Student: What surface of the target does this binder cover? The target is a bacterial type I restriction enzyme endonuclease domain-containing protein, and the design is an 89-residue minibinder.

Target: MLRRDRRYRFALPPVFACNNVRYRQEQILKEKAFYDILVRVRDNHSFPYAEEKCITLAKEIAKLVNDKAQYADWSTRDDIKSQLNMDLTVLLYRNGYPPEWDEEVFEKVMEQAENFKKNENE

Starting binder: SAEEEKEKKQVAEAIEAMQDTINTLADLAKELDPELAEQVEGIRQDVKEALKKLKKNPKDAKEAKKVMRKAARQLKVVLRNAYRKKQNQ

Predicted complex (target, then binder):
Amino acid sequence: MLRRDRRYRFALPPVFACNNVRYRQEQILKEKAFYDILVRVRDNHSFPYAEEKCITLAKEIAKLVNDKAQYADWSTRDDIKSQLNMDLTVLLYRNGYPPEWDEEVFEKVMEQAENFKKNENE
Amino acid sequence: SAEEEKEKKQVAEAIEAMQDTINTLADLAKELDPELAEQVEGIRQDVKEALKKLKKNPKDAKEAKKVMRKAARQLKVVLRNAYRKKQNQ
């Protein structure tokens, strides 16, 4: 990855050529939103974290959210939200993202996940 | 009843997942700062006691989950503080 900052402004490159184009586009948008959260938190708190690692971590966060969001009522269930909160902290730490900001990342991730759910119902 | 068995299975799966993640958080915190081992093990003991009560009375699932959520919050704080301490060294 040789380009920096400019890629923050673009959707992730489509590596997905398949018969599920709408599903792929929705996943790219989720990954982009979580990428933006990671970059914003990083920049606001002035800690180093490589852009390519933000891309990878955003994909892992999207997988984590998709796994928990498979239930229609997931966003109101305390046990699912608690599990996501804990899993996110583990994921951040294991990928070298400072866990100090885990609650801020979690809150923003939950906000985006709820927005995606609202748009699906429309 | 099939619905009771489905719900019972879902509760068991959720508790198992929470327990696994709590153990992971505890291990990460102790790895990062071994001086916190006694504090971390105290938090795990609270979970162990709650799970013992649940095993004896399955109606205690909501209380066990509450204890586990509290333990997870405590372990996340421990991990966060251990990480901050190490960065300042």
């Amino acid at each position: 990855m040789l380009r920096r900052d400019r890629r923050y402004r673009f959707a992730l490159p489509p590596v997905f050529a398949c018969n599920n184009v709408r599903y792929r586009q929705e996943q790219i948008l989720k990954e982009k939103a979580f990428y933006d959260i990671l970059v914003r938190v990083r920049d606001n708190h002035s800690f180093p974290y490589a852009e390519e690692k933000c891309i990878t971590l955003a994909k892992e966060i999207a997988k984590l959210v998709n796994d928990k969001a498979q239930y229609a009522d997931w966003s109101t269930r305390d046990d699912i939200k608690s599990q996501l909160n804990m899993d996110l902290t583990v994921l951040l730490y294991r990928n070298g993202y400072p866990p100090e900001w885990d609650e801020e990342v979690f809150e923003k991730v939950m906000e985006q996940a709820e927005n995606f759910k609202k748009n699906e119902n429309e | 009843s099939a619905e009771e068995e489905k719900e019972k299975k879902q509760v068991a799966e959720a508790i198992e997942a929470m327990q696994d993640t709590i153990n992971t958080l505890a291990d990460l915190a102790k790895e990062l700062d071994p001086e916190l081992a006694e504090q971390v093990e105290g938090i795990r003991q609270d979970v162990k006691e709650a799970l013992k009560k649940l095993k004896k009375n399955p109606k205690d699932a909501k209380e066990a989950k509450k204890v586990m959520r509290k333990a997870a919050r405590q372990l996340k704080v421990v991990l966060r503080n251990a990480y901050r301490k190490k960065q300042n060294q």

Tutor: It covers a mostly helical surface, with a hydrophobic strip formed by the target's Met86, Val90 and Tyr93, and an acidic patch at Glu100, Asp102 and Glu103. The binder lays its first and third helices along it. Every structure and outcome here is computed, and none is measured in a laboratory.

Student: How does the first round, A72I/K76Y, compare with the start, our reference?

Tutor: It ranks far lower. On the binder's third helix, Ala72 rests against the target's Met86, while Lys76 hydrogen-bonds to the target's Asn85 and forms salt bridges with Asp102 and Glu103. The altered binder cannot be placed reliably. Crowding or lost charge pairing could be responsible, but the substitutions are not separated.

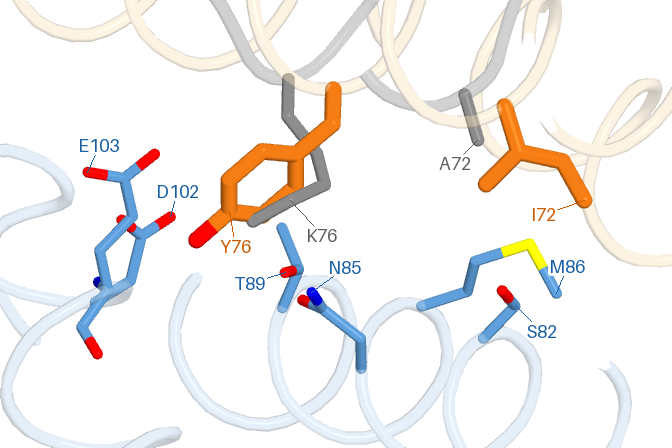
Binder substitutions A72I/K76Y, with old side chains gray, new ones orange, and target residues including Asn85, Met86, Asp102 and Glu103 blue. Here and below, any dashes link polar atoms that lie close in one sampled model; some don't hold up in repeat predictions, and the text doesn't count them.

Student: What about R69K?

Tutor: It is predicted to be harmless, with no gain. Arg69, on the binder's third helix, touches the target's Ser82. Lysine keeps that contact and the positive charge, pairing with the target's Asp78, so either basic side chain seems to suit. The reference stays.

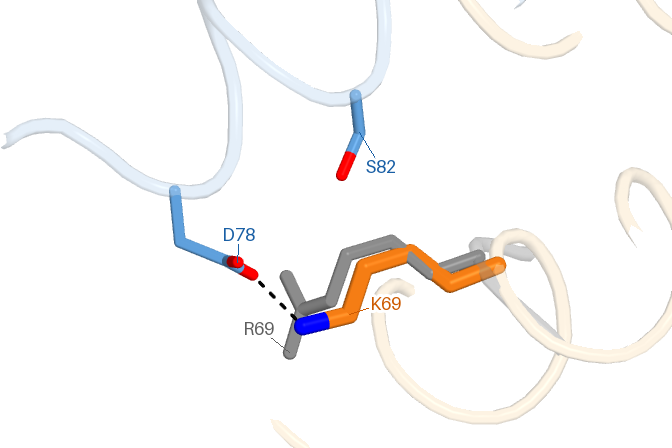
R69K beside the target's Asp78 and Ser82.

Student: And K76L/R80H?

Tutor: That is expected to hurt greatly. The binder's Lys76 and Arg80, a helical turn apart, both form salt bridges with the acidic patch. Leucine is uncharged and histidine mostly so, which may matter, but no dependable bound arrangement emerges to show what either does.

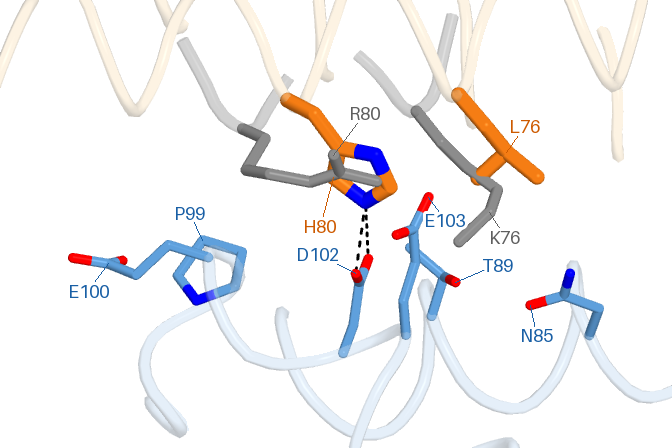
K76L/R80H with target residues including Asn85, Glu100, Asp102 and Glu103.

Student: What does A72L do alone?

Tutor: It comes out far behind in the prediction. Leucine still meets the target's Met86, but the binder's Leu25 loses Met86, its Leu28 loses the target's Val90, and its Arg69 loses Ser82. I infer that the larger side chain wedges the surfaces apart, which also fits the earlier round containing isoleucine here.

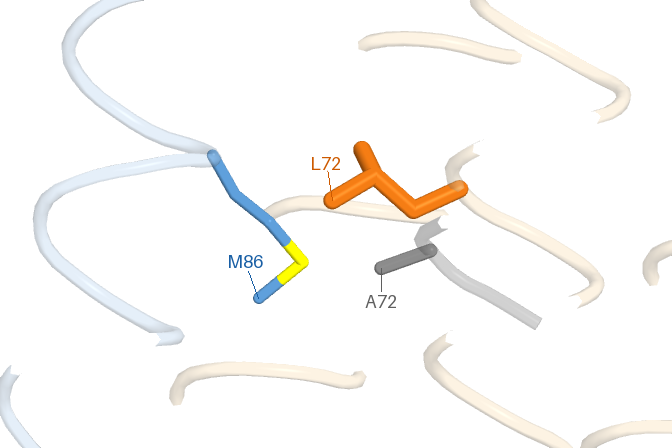
A72L next to the target's Met86.

Student: How does R80A fare?

Tutor: It is expected to help, and becomes the reference. The binder's arginine lay against the target's Glu100 and paired with Asp102, whereas alanine sits against the target's loop residue Pro99. On the binder's first helix, Gln10 gains the target's Arg77 and Val11 gains Asp79, although hydrogen bonds to the target's Gln83 go. A small side chain may let the binder settle differently, outweighing the lost salt bridge.

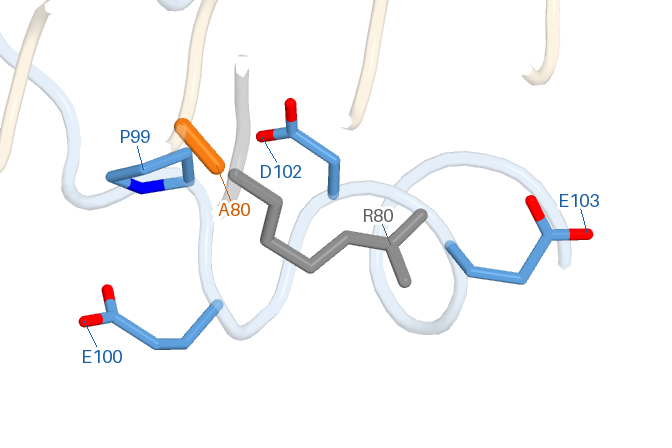
R80A with the target's Pro99, Glu100, Asp102 and Glu103.

Student: What happens with K6L/E49K on top of that?

Tutor: The pair ranks higher and joins R80A in the reference. Neither binder position, 6 on the first helix or 49 on the second, makes a lasting target contact before or after. Elsewhere, the binder's Gln10 gains a hydrogen bond to the target's Asp73 and its Glu13 meets Tyr71 and Arg77, while its Val11 and Met18 lose contacts. The effect looks indirect, and neither substitution can be credited alone.

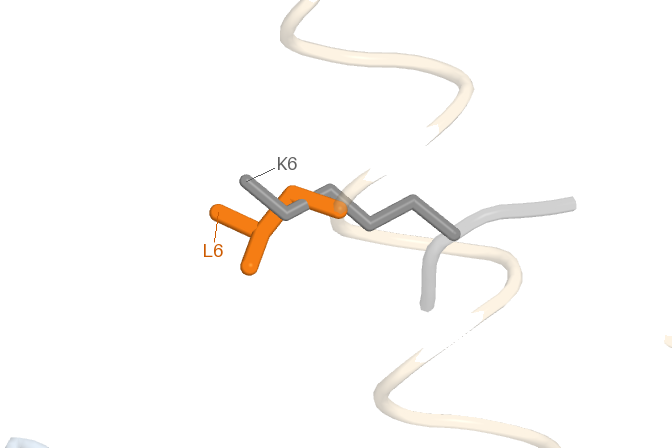
K6L, with the old binder laid onto the new pose and no target residue near enough to draw.

Student: What about L28E/K76E?

Tutor: The prediction is about level, so the reference stays. On the binder's first helix, Leu28 lies against the target's Val90 and Tyr93; glutamate instead forms a salt bridge with the target's Arg94. At binder position 76, glutamate gives up lysine's hydrogen bonds and salt bridge and puts negative charge near the target's Asp102 and Glu103. A gain may offset a loss, but Lys76 is evidently dispensable in this combination.

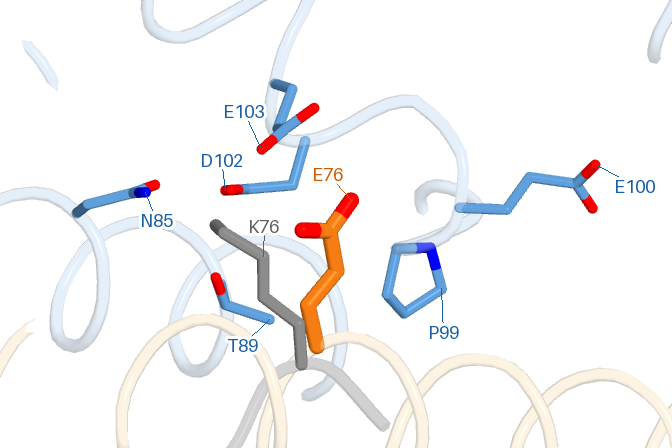
K76E among target residues including Thr89, Asp102 and Glu103.

Student: And L79I?

Tutor: It ranks about the same and is not kept. Leu79, on the binder's third helix, touches the target's Thr89, Val90 and Tyr93. Isoleucine retains Thr89 and Tyr93, so a similarly sized hydrophobic side chain appears adequate despite its different branching.

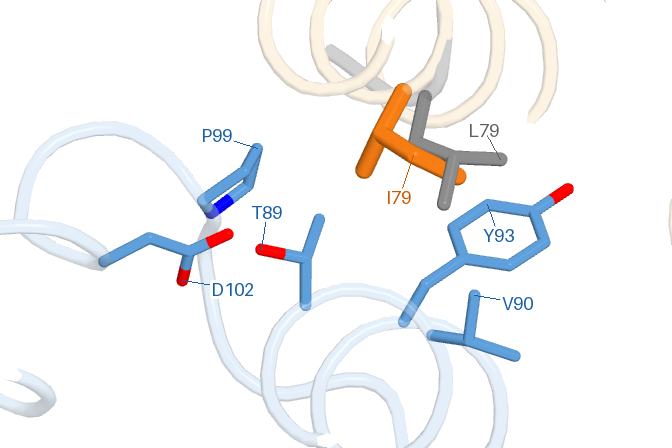
L79I with target residues including Thr89, Val90 and Tyr93.

Student: How does L28Y/M68N compare?

Tutor: It is expected to reduce affinity. Tyrosine at binder position 28 leaves the target's Tyr93, reaches Met86 and hydrogen-bonds to Asp87. The binder's Met68 lay against the target's Gln83 and Met86, where the shorter, polar asparagine holds no steady contact. The binder's Gln10 also loses its partners. New hydrogen bonds apparently do not repay these losses, though either substitution could be responsible.

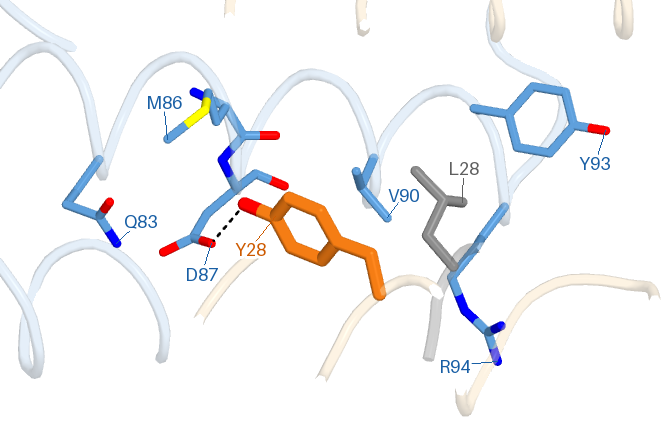
L28Y with target residues including Met86, Asp87, Val90 and Tyr93.

Student: What comes of Q10H/E31H?

Tutor: Little change is predicted, and the reference stands. Histidine at binder position 10 keeps the target's Arg77 but loses the hydrogen bond to Asp73. The salt bridge from the binder's Glu31 to the target's Arg94 also goes, but the binder's Asp27 takes up that pairing, perhaps compensating.

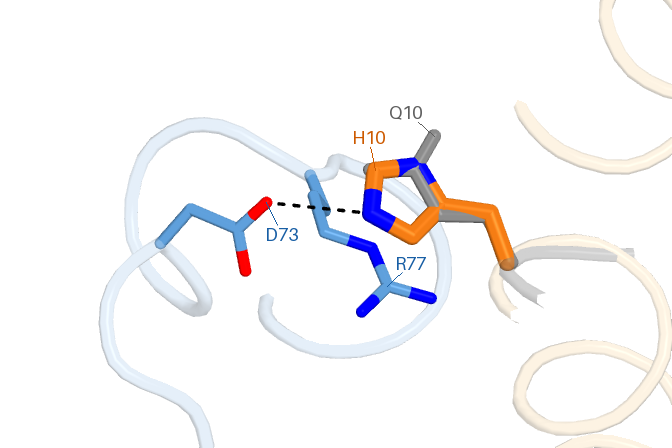
Q10H beside the target's Asp73 and Arg77.

Student: And L28Q/K65Y?

Tutor: This pair ranks far lower. Glutamine at binder position 28 gives up the target's Val90 and Tyr93 and only grazes Arg94. On the binder's third helix, Lys65 lay against the target's Asp78 and Asp79, while tyrosine keeps just Asp79. Losing hydrophobic contact without glutamate's salt bridge could be costly, as could removing positive charge beside those aspartates.

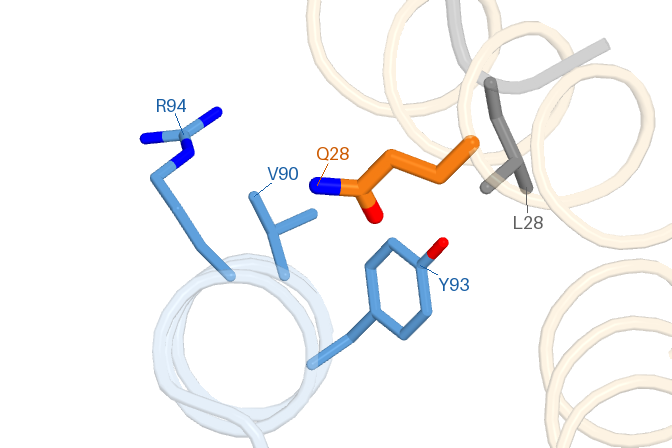
L28Q near the target's Val90, Tyr93 and Arg94, with the old binder laid onto the new pose.

Student: What does A71L do?

Tutor: It is predicted to be harmful. Ala71, on the binder's third helix, sits against the target's Met86, yet the larger leucine scarcely reaches that residue. Contacts along the first helix rearrange, with the binder's Ala14 losing the target's Asp79, for example. As at position 72, extra bulk seems to shift the binder rather than fill a gap.

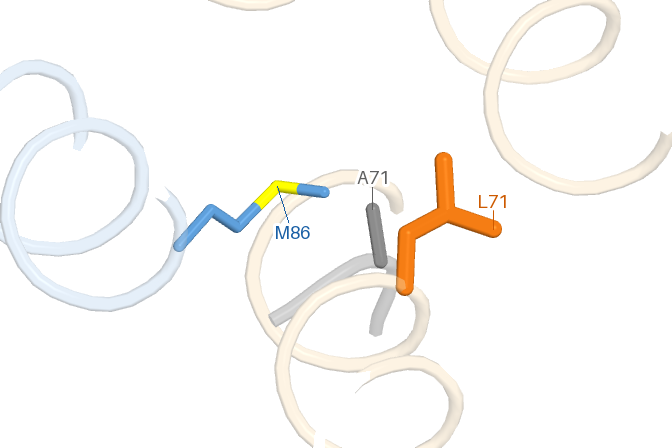
A71L next to the target's Met86.

Student: How about A17I/R69P?

Tutor: It comes out roughly even and is not carried forward. The binder's Ala17 touches the target's Gln83, and isoleucine extends that to Tyr71, Asp79 and Ile80. Proline at binder position 69 loses arginine's salt bridge to the target's Asp78, and proline generally strains helices. The effects may cancel.

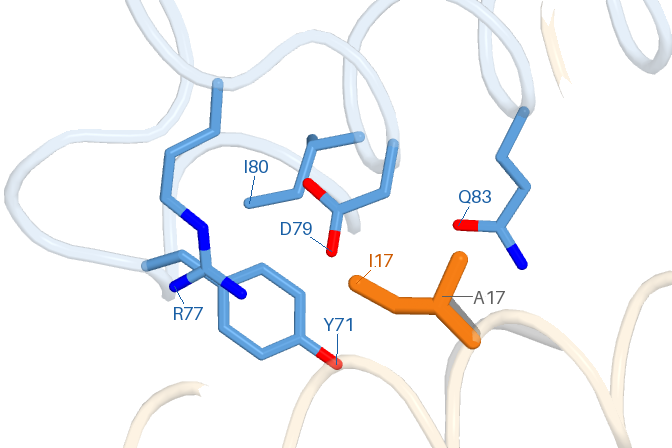
A17I with target residues including Tyr71, Asp79, Ile80 and Gln83.

Student: What is the outcome of Q10Y/A80S?

Tutor: It is expected neither to help nor to hurt, leaving the reference in place. Tyrosine at binder position 10 preserves glutamine's hydrogen bonds to the target's Asp73 and Arg77, the latter through the backbone. Serine at binder position 80 is still small and, like alanine, rests on the target's Pro99.

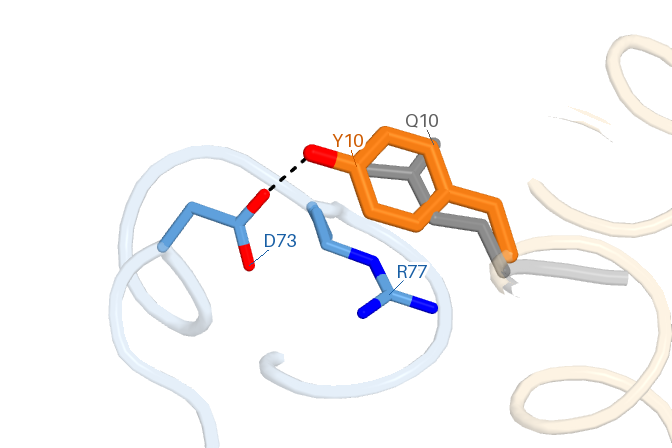
Q10Y beside the target's Asp73 and Arg77.

Student: And E13M/L75R?

Tutor: A large reduction in affinity is expected. Methionine at binder position 13 still touches the target's Arg77, but loses glutamate's salt bridge to it and the contact with Tyr71. Arginine at binder position 75 meets the target's Met86 as leucine did, now placing a charge on the hydrophobic strip. The binder's Gln10 also lets go of the target. Either substitution could account for the drop.

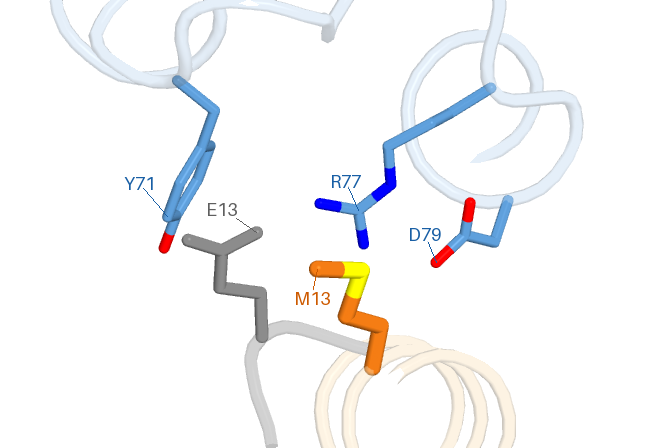
E13M with the target's Tyr71, Arg77 and Asp79.

Student: What about L79Y?

Tutor: It ranks alongside the reference and is not adopted. The binder's tyrosine keeps the target's Thr89 and Tyr93, reaches Leu92, Pro99 and Asp102, and hydrogen-bonds to the backbone of Tyr97 and Pro98. Meanwhile, the binder's Tyr83 loses the target's Tyr93, and its Asp20 loses a salt bridge to Lys68. The wider reach may simply trade some contacts for others.

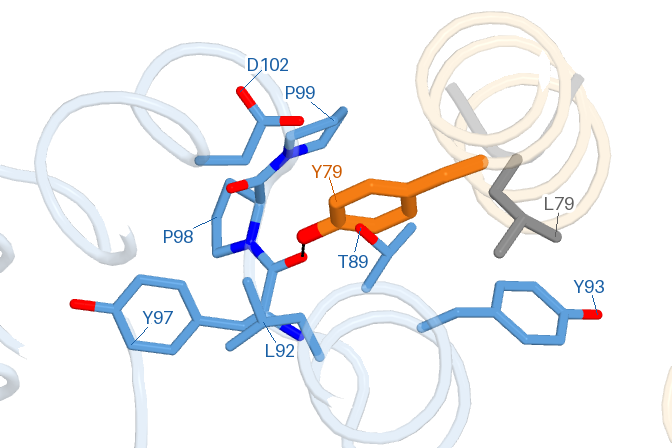
L79Y with target residues including Thr89, Tyr93, Tyr97 and Pro98.

Student: How does E31S/A80S fare?

Tutor: It is predicted to be harmless, without displacing the reference. Serine at binder position 31 only brushes the target's Arg94, suggesting that glutamate's salt bridge there is dispensable. Serine at binder position 80 again keeps alanine's contact with the target's Pro99.

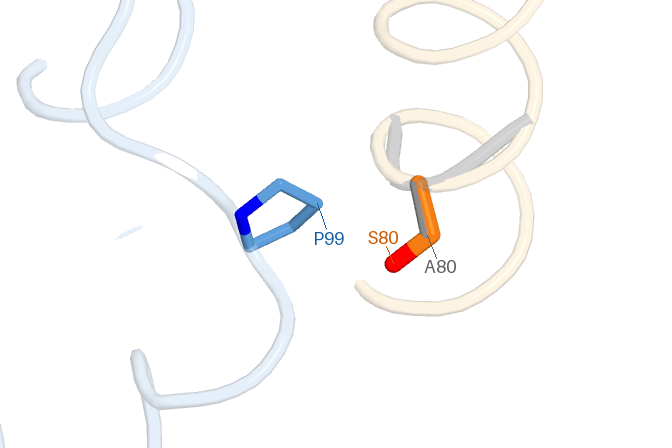
A80S beside the target's Pro99.

Student: Which design is best overall?

Tutor: The one carrying K6L/E49K/R80A, which ranks far above the start and has a confidently predicted interface.

Final binder: SAEEELEKKQVAEAIEAMQDTINTLADLAKELDPELAEQVEGIRQDVKKALKKLKKNPKDAKEAKKVMRKAARQLKVVLANAYRKKQNQ

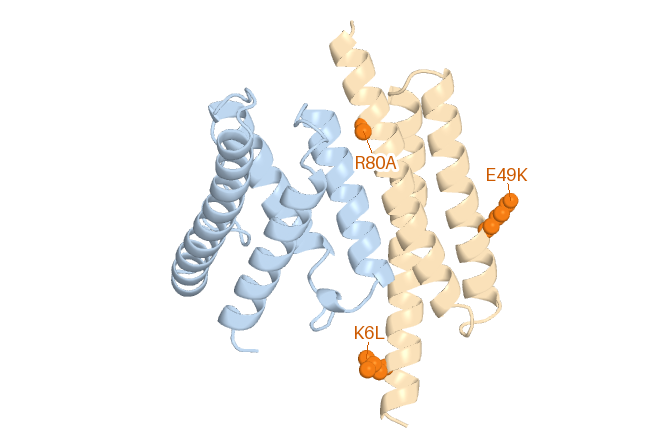
The whole final complex, with the target pale blue, the binder pale orange, and side chains that differ from the start as orange spheres.

Student: So what does this target want from a binder?

Tutor: The predictions favor close, nonpolar cover for the target's Met86, supplied by the binder's Met68, Ala71, Ala72 and Leu75. Keep binder positions 71 and 72 small, since leucine alone at either is expected to hurt. Binder position 80, against the target's Pro99, also favors a small residue, alanine or serine. Over the target's Tyr93, binder position 79 accepts leucine, isoleucine or tyrosine. Leucine suits binder position 28, and glutamate is tolerated there in one pairing.

Around that core, the favored design has its Gln10 and Glu13 at the target's Arg77 loop, with histidine or tyrosine tolerated at 10, and basic residues at 65, 69 and 76 facing acidic target residues. Individual salt bridges can often be spared. The predictions also warn against a charge at binder position 75, a short polar residue at 68, glutamine or tyrosine at 28, and uncharged replacements at 13, 65 or 76, though those warnings all rest on paired substitutions. The clearest thing to avoid is added bulk against the target's Met86.